# Mutating a minibinder against an Activator of Hsp90 ATPase homologue 1/2-like C-terminal domain-containing protein

Target sequence: MTPNSESKELVITREIHAPRELVFQVWTEAEHLKHWWGPKGFEISVKHLDFREGGFFHYSMQAPGGSRMWGKFVYQEIKAPEKIVWINCFSDEAGNIVRPPFSDLIPLEIRNKVTMSDNNGTTQITLYSRPINATEEERNFFEGMFDSMKQGFGGTFDQLEQYLSEEKN

Starting binder: DDEDDKEDFKKAQKLMIKLLEAADDGDRDEIRRIMEEILEILENSDGPFDGFRAVIEKIKDKFDDGDLEDVIEGIVYFFFFLLGFN

Predicted complex (target, then binder):
Amino acid sequence: MTPNSESKELVITREIHAPRELVFQVWTEAEHLKHWWGPKGFEISVKHLDFREGGFFHYSMQAPGGSRMWGKFVYQEIKAPEKIVWINCFSDEAGNIVRPPFSDLIPLEIRNKVTMSDNNGTTQITLYSRPINATEEERNFFEGMFDSMKQGFGGTFDQLEQYLSEEKN
Amino acid sequence: DDEDDKEDFKKAQKLMIKLLEAADDGDRDEIRRIMEEILEILENSDGPFDGFRAVIEKIKDKFDDGDLEDVIEGIVYFFFFLLGFN
Repeated sequence: MTPNSESKELVITREIHAPRELVFQVWTEAEHLKHWWGPKGFEISVKHLDFREGGFFHYSMQAPGGSRMWGKFVYQEIKAPEKIVWINCFSDEAGNIVRPPFSDLIPLEIRNKVTMSDNNGTTQITLYSRPINATEEERNFFEGMFDSMKQGFGGTFDQLEQYLSEEKN
Repeated sequence: DDEDDKEDFKKAQKLMIKLLEAADDGDRDEIRRIMEEILEILENSDGPFDGFRAVIEKIKDKFDDGDLEDVIEGIVYFFFFLLGFN
């Protein structure tokens, strides 16, 4: 079987009204990430950031009502100022990669790539997201959630745009 | 129709936010009510929601068995997965 590999990858493209170097920079520092990496109204806490190939980003997001999620990036490729590739996982507070309750269908590891290109002083950012080392059932589940994840990443990119507009001032 | 599917997604996502709030409050009756409402929307939808429905059904089954702690954690992490923080 030769499945269409494009149908398995979530692709999101946004224009960010800031120079590419600034857009790239705010991915590289905990002080920046804690202000934009997450849904509006959620408190982001950075527990560890080693922004290099083989390094990791370990963080939590806390909802206004107190509920908390732990997450981890393991960086695979970094080509400043244009590309970041990471493996995205849920984690526990200690930084172990985990499967949360009722997550049998959710792929354990999701490969995310962002690329950034200069467009006359603005930046076109493109996110590519696909599961790795996943069962067919997990891949089908991930593909069924594309519309939800597009909306979620869209909100995060809105936070990035808002944050960058405040930084320029 | 894809427009109807998008509206069903939006309804389910709004209910997931309310479900998260009910979970934070430990309000068992509200948690059950909201999960049942999400399942009703997903069962009546032509959209590709079998996976979404399967996760909520699994959480609801465990909730009916009375173990609230795992239910709350499952709700929280699924909420963040739906937003792309996976």

All structures and effects on binding described here came from computation, not from experiment.

## Helix 4 and the C-terminal loop

The first mutant changed the binder's glutamate 73 to lysine, phenylalanine 80 to glutamine and asparagine 86 to alanine. On the target, Glu73 had touched Pro101, Phe80 had lain against Phe42, Met61 and Met69, and Asn86 had met Asn88, Phe90 and Ile110. The mutant was predicted to destabilize the complex. Lys73 kept its contact and Gln80 hydrogen-bonded to the target's Trp70 backbone, but Ala86 only grazed the surface and the binder shifted, so no single mutation could be blamed.

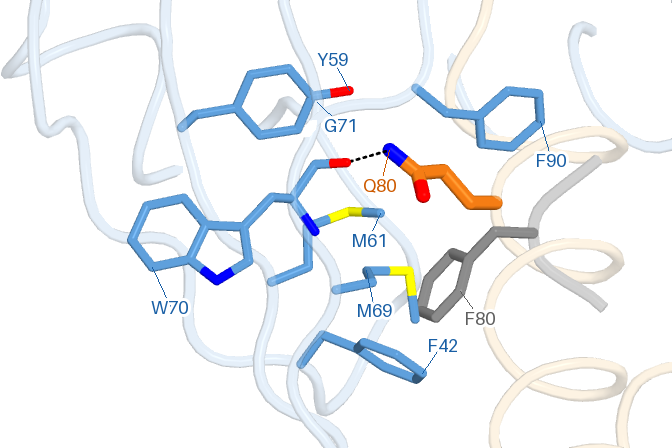
Phenylalanine 80 to glutamine near the target's Phe42, Met61, Met69 and Trp70, with the old side chain gray, the new one orange and target residues blue. Throughout, dashed lines are the polar contacts of just the one model drawn; the text counts only contacts that most of the models share.

Next, valine 71 went to tryptophan, glycine 74 to isoleucine and phenylalanine 79 to leucine. The first two had skimmed the target's Pro101–Phe102 loop, while Phe79 had rested on its Phe42. By the score, this was inferior to the parent sequence. Ile74 pressed against that loop and Leu79 still reached Phe42, but Trp71 found no steady partner. The added bulk may have caused the accompanying shift in pose.

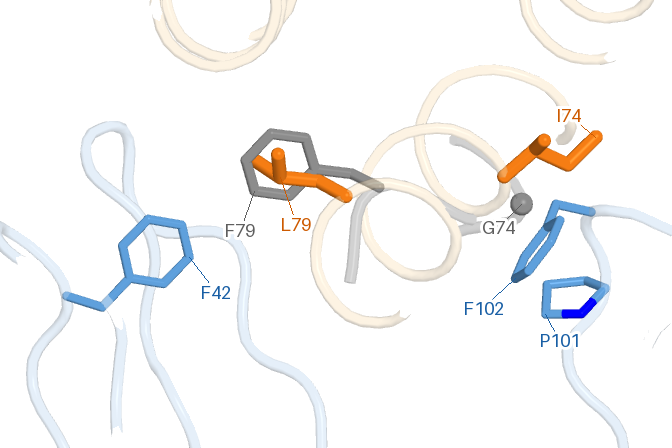
Glycine 74 to isoleucine and phenylalanine 79 to leucine, with the target's Phe42, Pro101 and Phe102.

Tyrosine 77 to glutamine came with phenylalanine 78 to isoleucine and glycine 84 to isoleucine. Tyr77 had contacted the target's Met69, Phe90 and Pro100 and hydrogen-bonded to the backbone of Trp70 and Ser91; the other two had made only glancing contacts. The predicted destabilization was large. Gln77 lacked those bonds, Ile78 had no steady contact, Ile84 hardly engaged, and the binder moved. Removing aromatic rings from a greasy surface could have contributed, as could crowding at position 84.

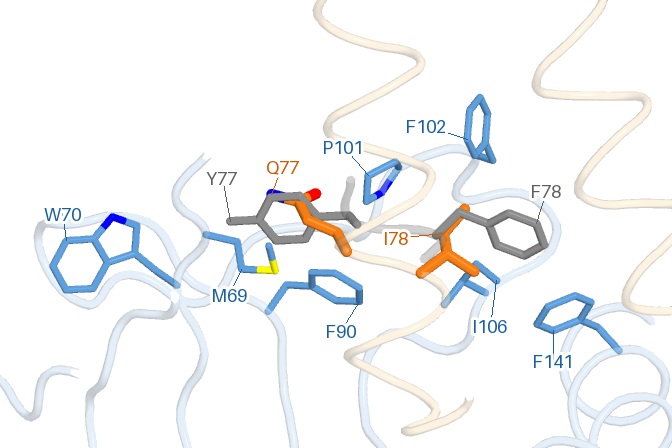
Tyrosine 77 to glutamine and phenylalanine 78 to isoleucine, with the target's Met69, Phe90, Ile106 and Phe141.

Glycine 84 to threonine was then tested alone, at a loop position that had brushed the target's Asn88, Met149 and Phe153. It proved far inferior by the score. Thr84 lay against the target's Trp37 and Met61, the pose shifted, and the binder's Tyr77 lost its hydrogen bonds. Glycine allows backbone angles that a branched residue resists, so threonine may have fitted poorly with these particular neighbors.

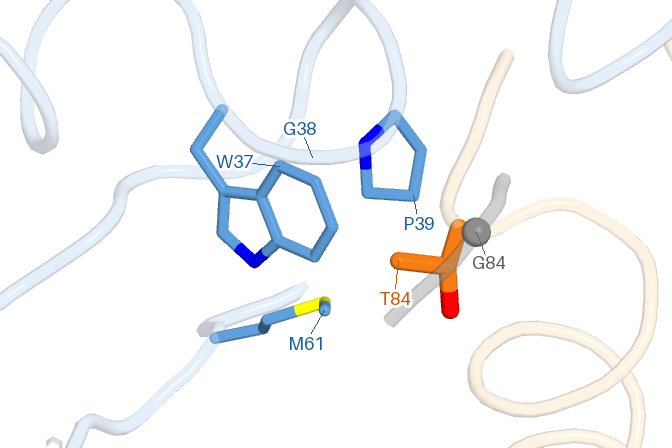
Glycine 84 to threonine near the target's Trp37 and Met61, with the old binder laid onto the new pose.

## Helix 3, the loops and the aromatic residues

Another mutant combined valine 55 to alanine, lysine 58 to tyrosine and asparagine 86 to tyrosine. Val55 had touched the target's Phe141, Lys58 had formed a salt bridge with its Asp104, and the Asn86 backbone had bonded to its Asn88. Together they were predicted to destabilize the complex. Ala55 and Tyr86 kept those partners, while Tyr58 moved onto the target's Phe102 and Leu105. The new packing perhaps failed to repay the loss of the salt bridge and of the binder's Tyr77 hydrogen bonds.

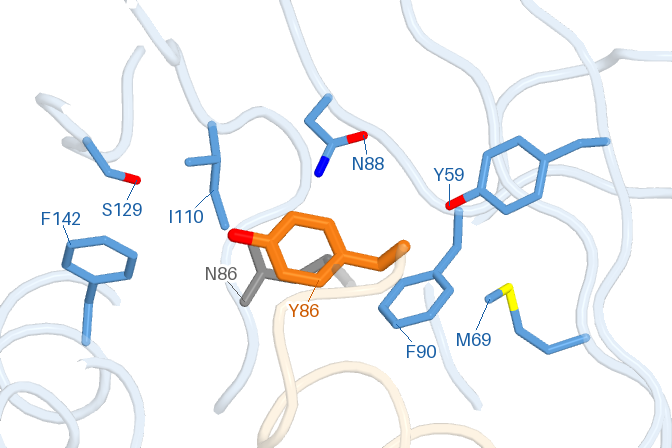
Asparagine 86 to tyrosine beside the target's Asn88, Phe90 and Ile110.

Aspartate 24 to tyrosine, phenylalanine 80 to asparagine and phenylalanine 85 to tyrosine followed. Asp24 had hydrogen-bonded to the target's Ser67, Phe80 had covered its Phe42, Met61 and Met69, and Phe85 had nestled among Trp37, Gly38, Pro39, Met61 and Thr156. The score placed this mutant below the parent sequence. Tyr85 added a hydrogen bond to the target's Thr156, but Tyr24 traded Ser67 for Pro64, and Asn80 left Phe42. These losses may have outweighed the new bond.

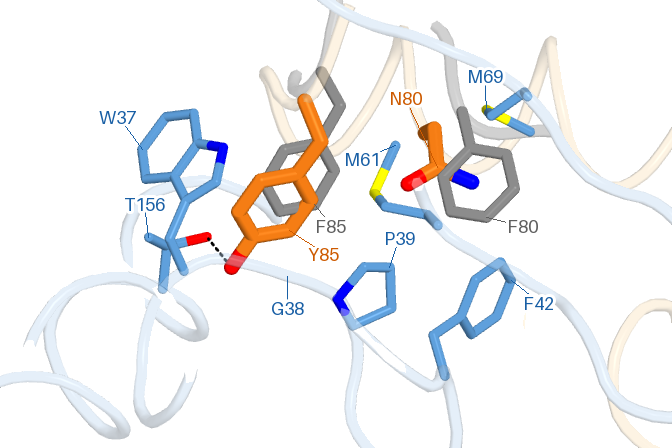
Phenylalanine 85 to tyrosine and phenylalanine 80 to asparagine, with the target's Trp37, Phe42, Met61 and Thr156.

Isoleucine 59 then became leucine, glycine 74 aspartate and tyrosine 77 phenylalanine. Ile59 had touched the target's Phe102, Gly74 had grazed it, and Tyr77 had both packed and hydrogen-bonded near its Phe90. A less stable complex was predicted. Leu59 kept its contact and Phe77 packed much as before, though without a hydroxyl to bond. Asp74 set a charge against the target's nonpolar Pro101 and Phe102, a plausible further cost.

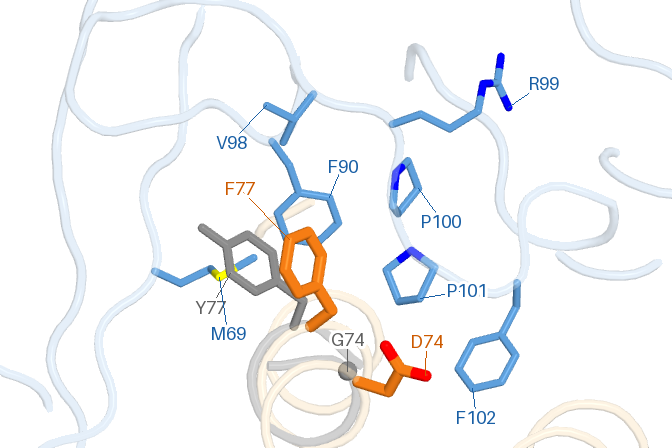
Tyrosine 77 to phenylalanine and glycine 74 to aspartate, with the target's Met69, Phe90, Pro101 and Phe102.

## Helix 4 and its junction with the tail

Glycine 74 to alanine was combined with leucine 83 to asparagine and glycine 84 to threonine. Both glycines had been only marginally in contact, whereas Leu83 had leaned on the target's Pro39 and Gly152. This mutant was superior by the score and became the parent sequence. In a shifted pose, Ala74 met the target's Pro101 and Phe102, the Asn83 backbone bonded to Thr156, and Thr84 lay against Trp37 and Gly38. Alanine favors helices, and asparagine often suits their ends. Since Thr84 alone had been so costly, its companions probably changed how it was accommodated, though neither was tested separately.

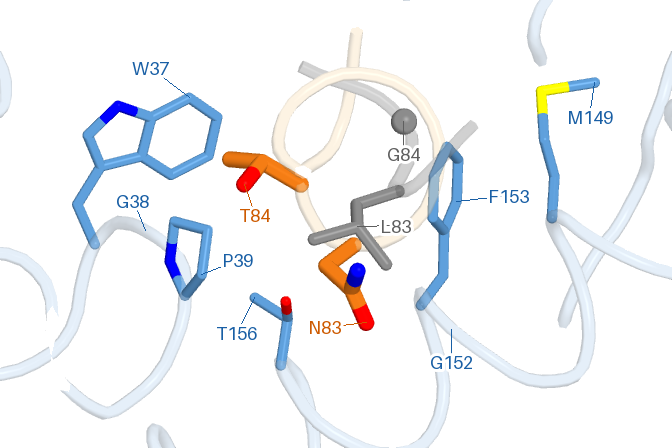
Leucine 83 to asparagine and glycine 84 to threonine, with the target's Trp37, Gly38, Pro39 and Thr156.

In the new parent sequence, the terminal residue only skimmed the target's Asn88, Ile110, Phe153 and their neighbors. Changing this asparagine 86 to glutamate was predicted to destabilize the complex. Glu86 just reached the target's Phe153, and the binder's Phe81 lost contact with the target's Phe141. Extra negative charge was probably unwelcome in these largely hydrophobic surroundings.

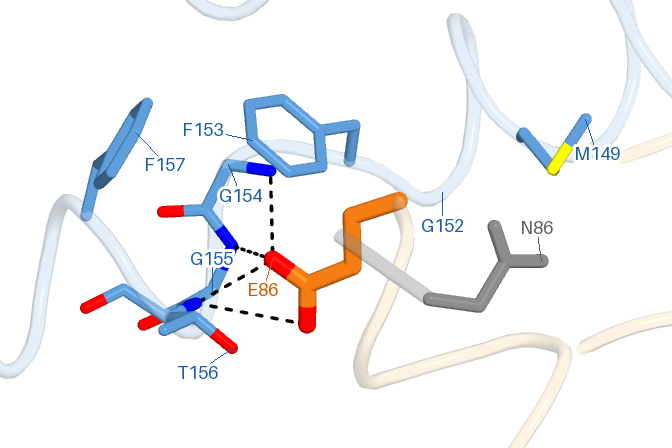
Asparagine 86 to glutamate near the target's Met149 and Phe153, with the old binder laid onto the new pose.

Valine 76 to leucine enlarged a helix 4 side chain that had rested on the target's Ala63 and Met69. The score was essentially unchanged, and the parent sequence was kept. Leu76 reached the target's Ser67, Arg68 and Met69, apparently swapping one modest patch for another.

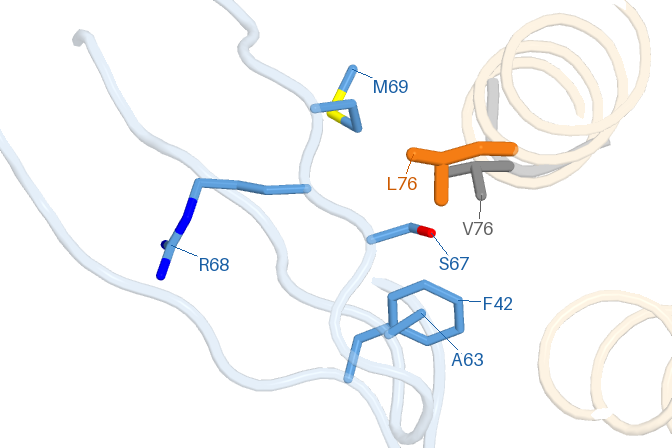
Valine 76 to leucine beside the target's Ala63, Ser67, Arg68 and Met69.

Valine 76 to alanine shortened that same side chain over the target's Ala63 and Met69. It was predicted to stabilize the complex and was carried forward. Ala76 retained only Met69, while the binder's Leu20 gained the target's Pro64 and its Phe80 exchanged Met69 for Gly38. Because leucine had been tolerated, simple crowding seemed unlikely; alanine may instead have steadied the helix and let it settle differently.

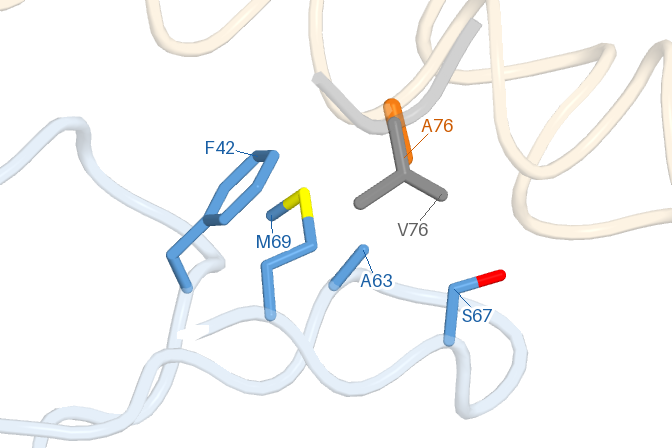
Valine 76 to alanine beside the target's Ala63 and Met69.

Phenylalanine 81 to isoleucine altered a residue surrounded by the target's Phe90, Phe102, Ile106, Phe141, Phe142, Met145 and Met149. The mutant was far inferior by the score. Ile81 reached only Phe90 and Ile106, and the binder's Phe85 came away from the target's Trp27 and Trp37. The shorter, branched side chain probably left this hydrophobic pocket underfilled.

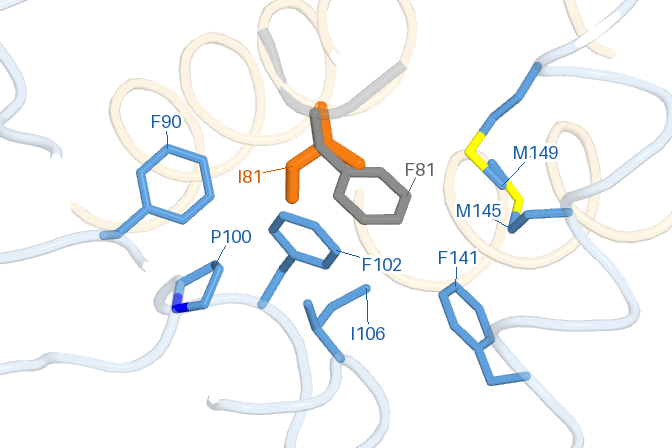
Phenylalanine 81 to isoleucine among the target's Phe90, Ile106, Phe141, Met145 and Met149.

## Helix 1 and positions 80 and 86

Aspartate 5 to isoleucine was joined by phenylalanine 80 to glutamine and asparagine 86 to alanine. Asp5 had grazed the target's Gln151, Phe80 had spanned its Gly38, Pro39, Phe42, Tyr59, Met61 and Phe90, and Asn86 had bonded to its Asn88. The combination was predicted to destabilize the complex. Ile5 remained peripheral, Gln80 hydrogen-bonded to the target's Tyr59 and Trp70 backbone, and Ala86 touched Phe90. These contacts did not single out a cause.

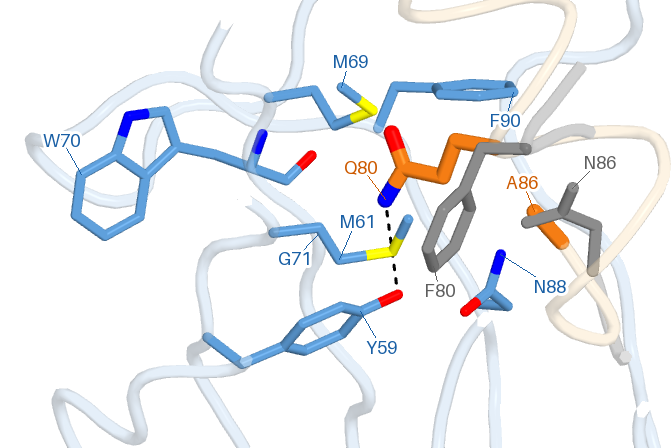
Phenylalanine 80 to glutamine and asparagine 86 to alanine, with the target's Tyr59, Trp70, Asn88 and Phe90.

On its own, phenylalanine 80 to glutamine removed the ring from that same broad patch. Predicted stability hardly moved, and the parent sequence stayed. Gln80 still contacted the target's Met61 and Phe90 and bonded to Tyr59, so a polar interaction may have compensated for lost packing.

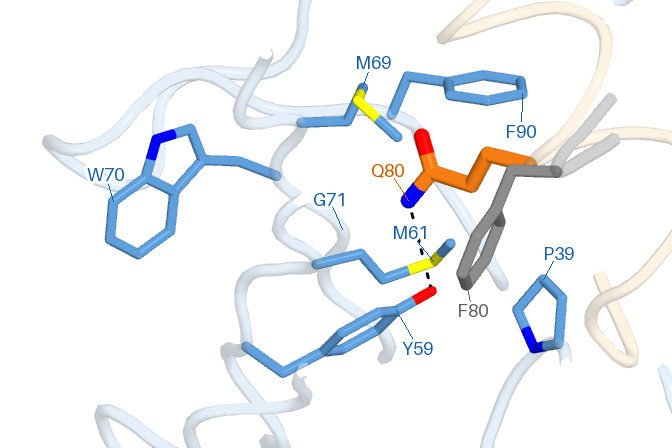
Phenylalanine 80 to glutamine with the target's Tyr59, Met61 and Phe90.

Asparagine 86 to alanine, also tested alone, took away the side chain beside the target's Asn88. It scored about level with the parent sequence and was not adopted. Ala86 touched the target's Phe153 and bonded through its backbone to Ser129, suggesting an adaptable tail. The earlier triple mutant's penalty therefore probably came from Ile5 or from the mutations acting together.

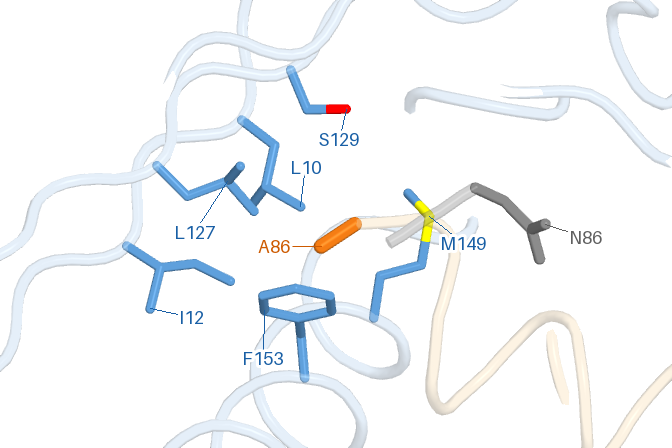
Asparagine 86 to alanine near the target's Ser129 and Phe153, with the old binder laid onto the new pose.

## The interface as a whole

The best design carried glycine 74 to alanine, valine 76 to alanine, leucine 83 to asparagine and glycine 84 to threonine. It was far superior to the start by the score, with a confidently predicted interface.

Final binder: DDEDDKEDFKKAQKLMIKLLEAADDGDRDEIRRIMEEILEILENSDGPFDGFRAVIEKIKDKFDDGDLEDVIEAIAYFFFFLNTFN

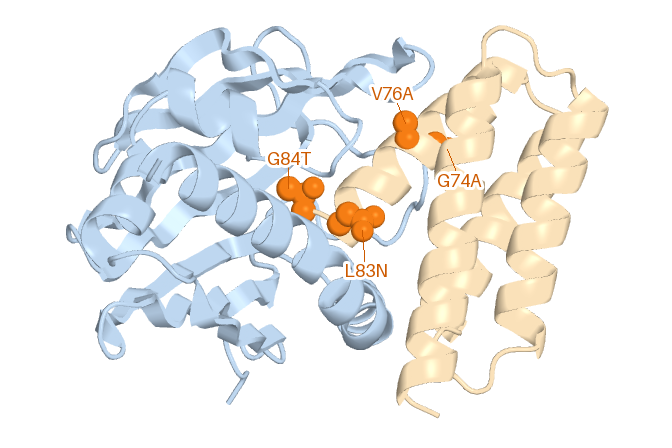
The final complex, with the target pale blue, the binder pale orange and side chains that differ from the start as orange spheres.

The predictions favored a binder that presented aromatic side chains from helix 4 and its tail to a largely hydrophobic surface. The clearest need was a large ring at position 81, filling the pocket around the target's Phe90, Phe141 and Met145. The binder's Tyr77 lay over the target's Met69, Phe90 and Pro100, and its Phe85 sat among Trp27, Trp37 and Phe153; both were worth keeping, although each was changed only in combination.

Around these anchors, the predictions favored alanine at 76, and alanine at 74 together with Asn83 and Thr84. Position 80 accepted phenylalanine or glutamine, and position 86 asparagine or alanine, when changed singly. They argued against isoleucine at 81, glutamate at 86, threonine at 84 without its companions and, less certainly, bulk or charge at 74.